# Side-chain substitutions in a minibinder against CutA

The surface this binder covers on CutA, a divalent ion tolerance protein from Desulfovibrio, is mostly helical, with nonpolar side chains set among charged and polar ones. The binder has 74 residues and meets it with two helices.

Target sequence: MSYLVYVTVPDTDEAEAIARMLVEARLAAGVNLLPGMRSVYRWRGAVREAGECLLTAHVSRAAFGDFCAVVRQNHSHEVPCIVALPIGEGHAPFLSWIAENSLPSKEREA

Starting design: SEAERNRFYNRSTLDYLLKKSDEDGSERSVKLMGRLLKRLSKSVDAEGDPENGRKLREAQRKIAALQRELAAAQ

Predicted starting complex, target first:
């Protein structure tokens, strides 16, 4: 089981730092960054707007906890937007690639 | 263990900072690196891993040098 993970980051440089950390640590098989995202949302009774960077990632279920920990440690918001969608179907070699390249920190001890 | 996971997370950020400080001395990059370093130092000190401690001191020296260069250029 693997996830398509959706993370919003308020700053593109921060998003790039987090992306590199995640891939280098093999907590995400791949990360896509889409700068220029416009967010429109309700907060404290008002509609607000912000520019953000979208970070999407391919992450095995086993690595997701560690993925979230690294994002939270390096994200400027205390409660960052991190949600995961289970991948129902996919191209089998690509799904294998996700599993092989997103491993929990425990599996690196062996 | 939680200690082993924290060491791993700290190492990930330290390795990023060491590499980035060699690659990019722009004001935006140095500002980001400074913020990340400040949050990281508390975690590394609490963790107590000697190798992460050495990497932290190296990152601090490199980033401080970049900060001085930016201040001198202003």
């Amino acid at each position: 089981m693997s996830y398509l993970v959706y993370v919003t980051v308020p700053d593109t440089d921060e998003a790039e730092a987090i992306a590199r950390m995640l891939v280098e640590a093999r907590l995400a098989a791949g990360v896509n960054l889409l700068p220029g995202m416009r967010s429109v949302y309700r907060w404290r009774g008002a509609v607000r707007e912000a520019g953000e960077c979208l970070l999407t990632a391919h992450v095995s279920r086993a690595a997701f906890g560690d993925f979230c920990a690294v994002v939270r440690q390096n994200h400027s918001h205390e409660v960052p937007c991190i949600v995961a969608l289970p991948i129902g179907e996919g191209h089998a070699p690509f799904l294998s690639w996700i599993a092989e390249n997103s491993l929990p920190s425990k599996e690196r001890e062996a | 263990s939680e200690a082993e996971r924290n060491r791993f997370y700290n190492r990930s950020t330290l390795d990023y900072l060491l590499k980035k400080s060699d690659e990019d001395g722009s004001e935006r990059s140095v500002k980001l690196m400074g913020r990340l370093l400040k949050r990281l130092s508390k975690s590394v000190d609490a963790e107590g891993d000697p190798e992460n401690g050495r990497k932290l001191r190296e990152a601090q020296r490199k980033i401080a040098a970049l900060q001085r260069e930016l201040a001198a250029a202003q």

None of these binders has been made or assayed; structures and outcomes alike are computed. Each trial alters the working design, the best so far, and a substitution carries forward only where stated.

## Trial 1: arginine 39 to tyrosine

Q: What does tyrosine do in place of Arg39, on the binder's second helix?

A: Predicted affinity is lower. Arginine hydrogen-bonds to the backbone of target Gln73 and His75, which a rigid ring may struggle to reach. The variant cannot be placed reliably.

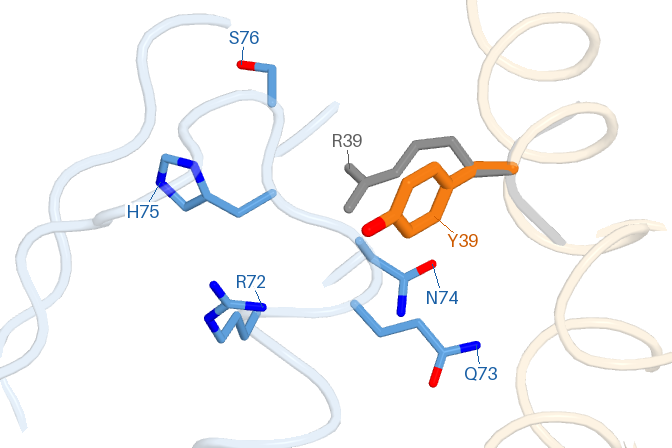
Arginine 39 (gray) to tyrosine (orange), overlaid on the earlier pose, with target Arg72 through Ser76 (blue). Dashes in these pictures mark polar contacts in a single prediction; a bond that most other predictions lack is treated as absent in the text.

## Trial 2: phenylalanine 8 to leucine

Q: Can leucine replace Phe8 on the binder's first helix?

A: The variant scores below the working design. Phenylalanine rests against target Ala25, Leu27 and Ser105. The smaller leucine probably covers less of this patch, though its pose is uncertain.

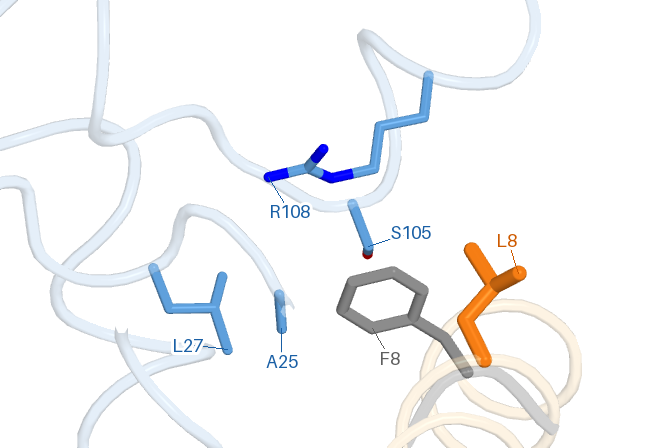
Phenylalanine 8 to leucine, overlaid on the earlier pose, near target Ala25, Leu27 and Ser105.

## Trial 3: asparagine 6 to glutamine

Q: What happens when first-helix Asn6 becomes glutamine?

A: Predicted affinity is much higher, and the substitution is kept. Asparagine has no stable partner, whereas glutamine hydrogen-bonds to target Gln73. The extra methylene apparently brings the amide within reach.

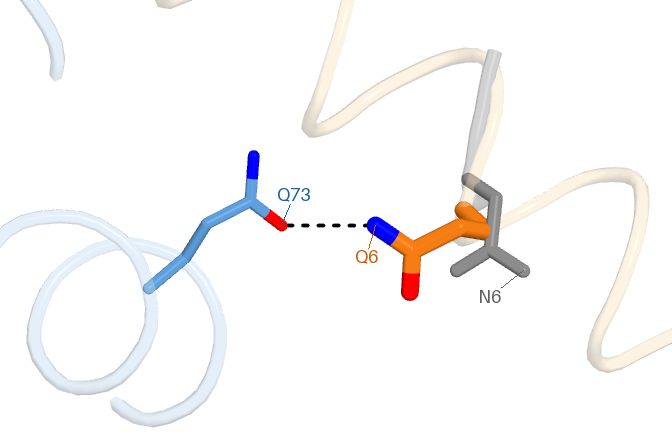
Asparagine 6 to glutamine, beside target Gln73.

## Trial 4: arginine 35 to lysine

Q: Can lysine stand in for second-helix Arg35?

A: The substitution is predicted to be deleterious. Arginine forms a salt bridge with target Glu14, which lysine only grazes, and binder Arg39 loses a backbone bond to target Arg72. Positive charge alone seems insufficient here.

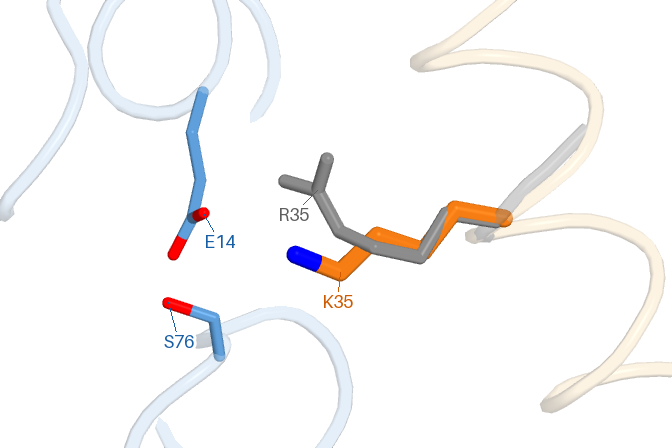
Arginine 35 to lysine, with target Glu14 and Ser76.

## Trial 5: tyrosine 16 to methionine

Q: How does methionine fare in place of first-helix Tyr16?

A: It scores far below the working design. Tyrosine lies across target Ala17, Arg20 and Met21, offering a flat face that flexible methionine may not reproduce. No dependable pose is available to check this.

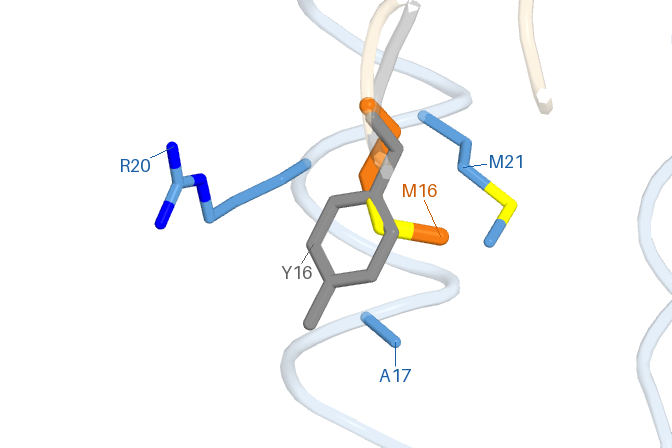
Tyrosine 16 to methionine, overlaid on the earlier pose, with target Ala17, Arg20 and Met21.

## Trial 6: serine 43 to arginine

Q: What follows from changing second-helix Ser43 to arginine?

A: This is predicted to be beneficial, and Arg43 joins the working design. Serine makes no lasting contact, while the longer arginine leans on target Gln73 and hydrogen-bonds to its backbone. Binder Tyr9 also settles against Gln73. These gains appear to outweigh the bonds lost from binder Asn10 to target Gln73 and from binder Arg39 to target Arg72.

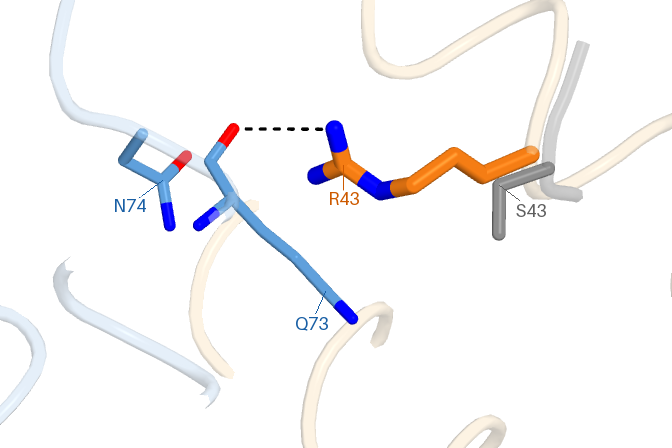
Serine 43 to arginine, with target Gln73 and Asn74.

## Trial 7: phenylalanine 8 to arginine

Q: What if binder Phe8 becomes arginine?

A: Predicted affinity is much lower. In the working design the ring also touches target Arg108. Arginine bonds to the backbone of target Pro104 but brings a like charge near Arg108, probably causing repulsion. Binder Tyr9 shifts its contacts, and binder Ser12 loses its backbone bond to target Met21.

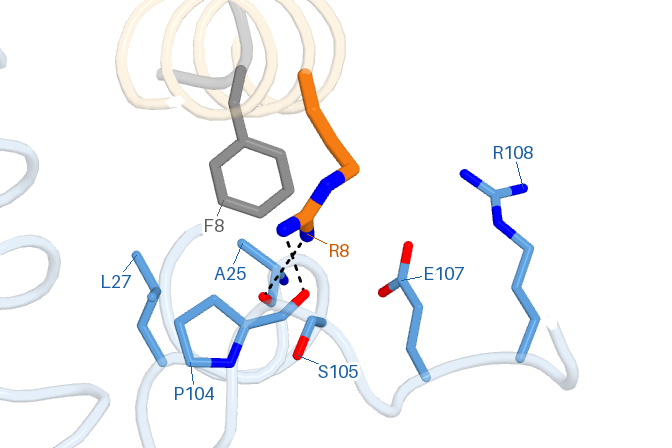
Phenylalanine 8 to arginine, with target Leu27, Pro104 and Arg108.

## Trial 8: lysine 20 to asparagine

Q: Does replacing first-helix Lys20 with asparagine matter?

A: The substitution is predicted to be neutral. Lysine sits near the similarly charged target Arg20, which asparagine merely brushes. Any repulsion there seems to cost little.

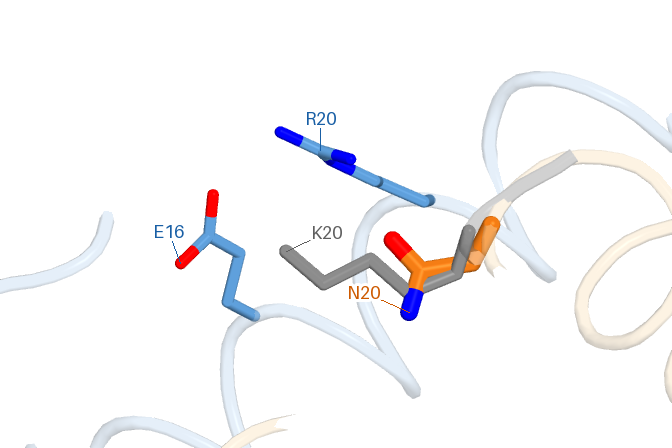
Lysine 20 to asparagine, with target Glu16 and Arg20.

## Trial 9: arginine 39 to lysine

Q: How does lysine compare with binder Arg39?

A: The two score about the same, so arginine stays. Lysine retains the backbone bond to target His75, though not to Gln73. A flexible, positive hydrogen-bond donor may be enough.

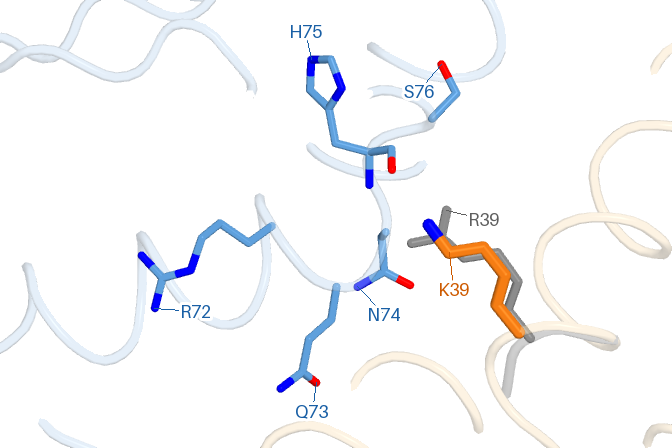
Arginine 39 to lysine, with target Arg72 through Ser76.

## Trial 10: phenylalanine 8 to valine

Q: What does valine do in place of binder Phe8?

A: It scores far below the working design. Of the ring's target partners, valine keeps only Ser105. Binder Tyr9 trades target Ala69 and Gln73 for Ala25 and Leu27, as though filling the vacancy.

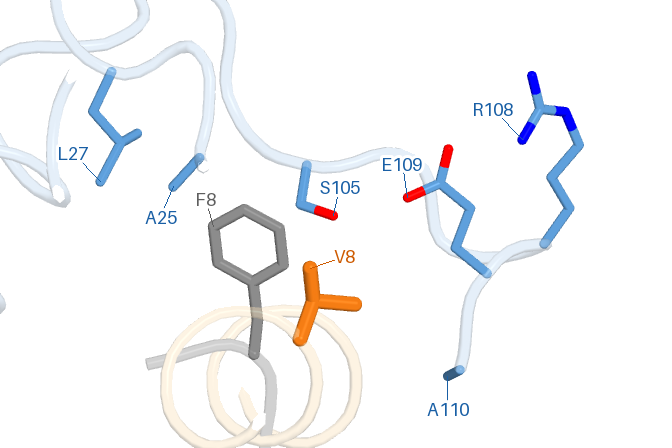
Phenylalanine 8 to valine, with target Ala25, Leu27, Ser105 and Arg108.

## Trial 11: phenylalanine 8 to threonine

Q: And if binder Phe8 becomes threonine?

A: This is predicted to be strongly deleterious. Threonine likewise touches only target Ser105. As with arginine and valine, binder Ser12 loses its hydrogen bond, and a new salt bridge from binder Arg5 to target Asp66 does not compensate. The missing ring is the likely common cause.

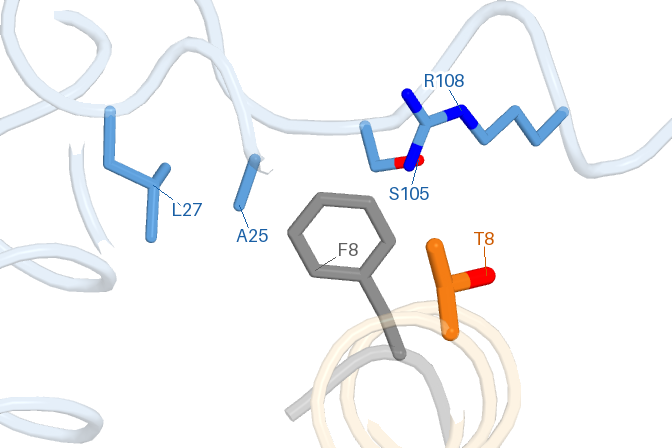
Phenylalanine 8 to threonine, with target Ala25, Leu27, Ser105 and Arg108.

## Trial 12: leucine 36 to isoleucine

Q: What happens when second-helix Leu36 becomes its isomer, isoleucine?

A: Predicted affinity is much lower. Leucine contacts target Asn74, and isoleucine meets Met21 instead. Branching nearer the backbone may fit poorly, but the contacts do not explain so large an effect.

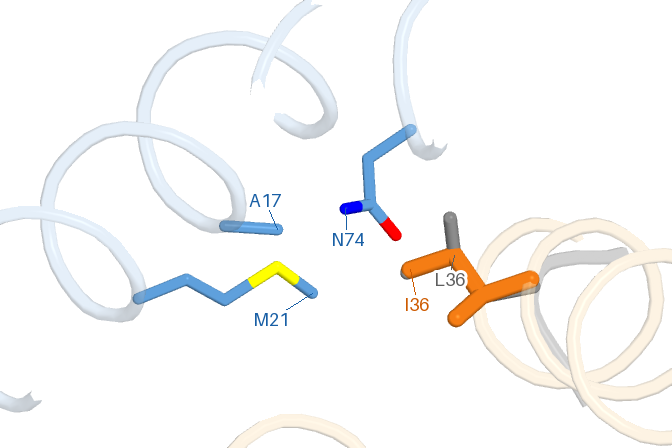
Leucine 36 to isoleucine, with target Ala17, Met21 and Asn74.

## Trial 13: arginine 43 to threonine

Q: Can threonine take over from binder Arg43?

A: The variant scores far below the working design. Threonine seems too short to hold target Gln73 as arginine does. Binder Asn10 regains its bond to that residue, but binder Tyr9 leaves it, and binder Leu36 leaves target Asn74.

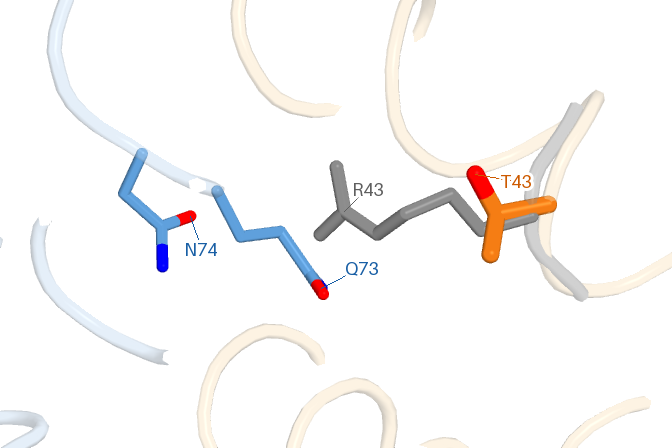
Arginine 43 to threonine, with target Gln73 and Asn74.

## Trial 14: glutamine 6 to asparagine

Q: With binder Arg43 present, what does returning Gln6 to asparagine do?

A: Predicted affinity is lower. The hydrogen bond to target Gln73 fades to a glancing contact, again suggesting that reach matters, even though binder Arg39 recovers its bond to target Arg72.

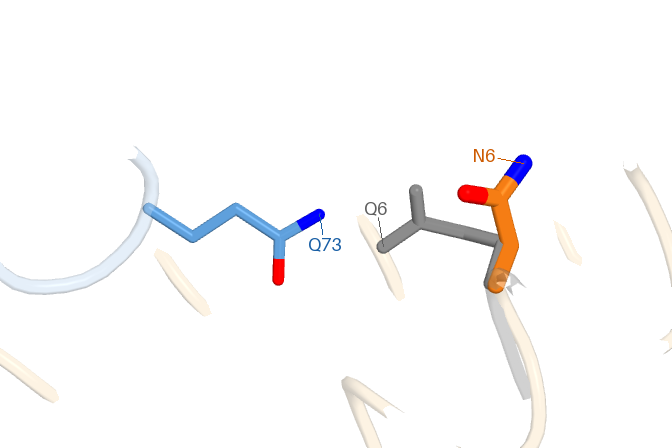
Glutamine 6 to asparagine, beside target Gln73.

## Trial 15: threonine 13 to tryptophan

Q: How does tryptophan fare in place of first-helix Thr13?

A: It is predicted to be strongly deleterious. Threonine sits against target Met21 and hydrogen-bonds to Asn74. The bulky indole plausibly crowds this spot, although the variant's placement is unresolved.

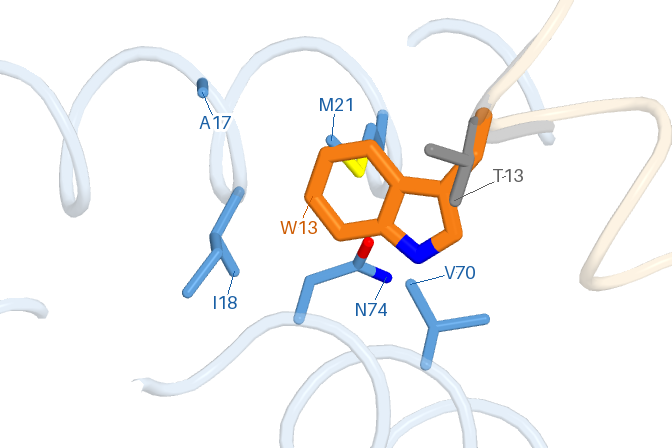
Threonine 13 to tryptophan, overlaid on the earlier pose, with target Met21, Val70 and Asn74.

## Trial 16: serine 12 to isoleucine

Q: What if first-helix Ser12 becomes isoleucine?

A: The variant scores above the working design and replaces it. Serine hydrogen-bonds to the backbone of target Met21, whereas isoleucine nestles among target Met21, Ala25 and Val70. Covering this nonpolar patch appears worth more than that bond and the contact binder Phe8 loses with Ala25.

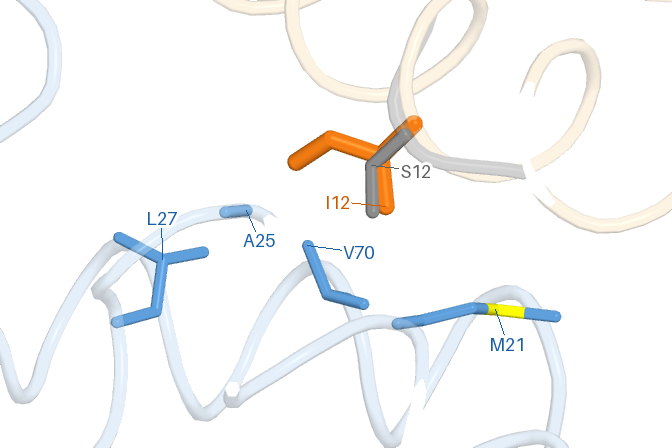
Serine 12 to isoleucine, with target Met21, Ala25, Leu27 and Val70.

## Trial 17: lysine 19 to tyrosine

Q: What comes of changing first-helix Lys19 to tyrosine?

A: Predicted affinity is essentially unchanged, so lysine stays. Its salt bridge to target Glu24 gives way to packing and hydrogen bonding with target Arg20. Binder Glu23 loses its salt bridge to Arg20, while binder Lys20 no longer sits near that like charge. Gains and losses may cancel.

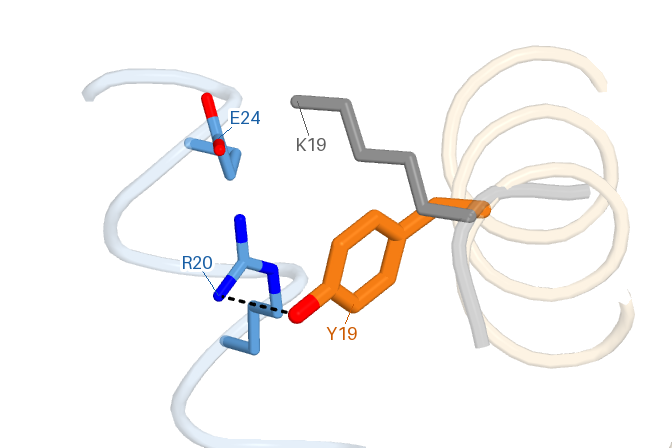
Lysine 19 to tyrosine, with target Arg20 and Glu24.

## The final design

The best design combines asparagine 6 to glutamine, serine 43 to arginine and serine 12 to isoleucine. It scores far above the start, and its interface is modelled with confidence.

Final sequence: SEAERQRFYNRITLDYLLKKSDEDGSERSVKLMGRLLKRLSKRVDAEGDPENGRKLREAQRKIAALQRELAAAQ

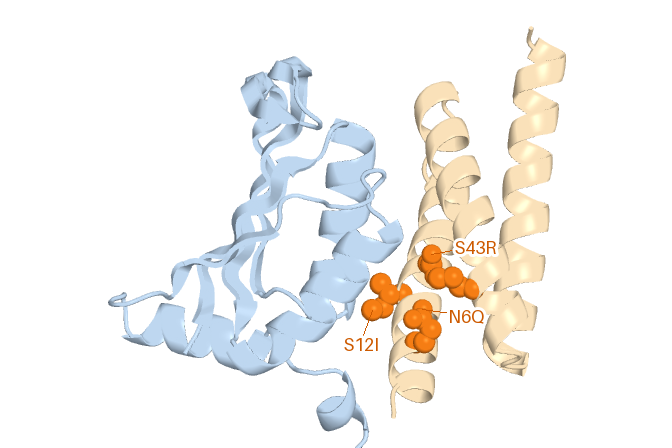
The final complex, with the target pale blue, the binder pale orange and side chains that differ from the start as orange spheres.

## What CutA wants from a binder

On the binder's first helix, the predictions favor aromatic rings at 8 and 16, nonpolar isoleucine at 12 against target Met21, Ala25 and Val70, and compact threonine at 13. Around target Gln73, they favor hydrogen-bond donors with reach: glutamine at 6 and arginine at 43. On the second helix, they also prefer arginine at 35 for target Glu14, leucine at 36, and arginine or lysine at 39.

Binder positions 19 and 20 each tolerate the one alternative tried. The predictions argue against removing either ring, shortening 6 or 43, placing bulky aromatics at 13 or 39, and assuming that conservative swaps at 35 and 36 are harmless.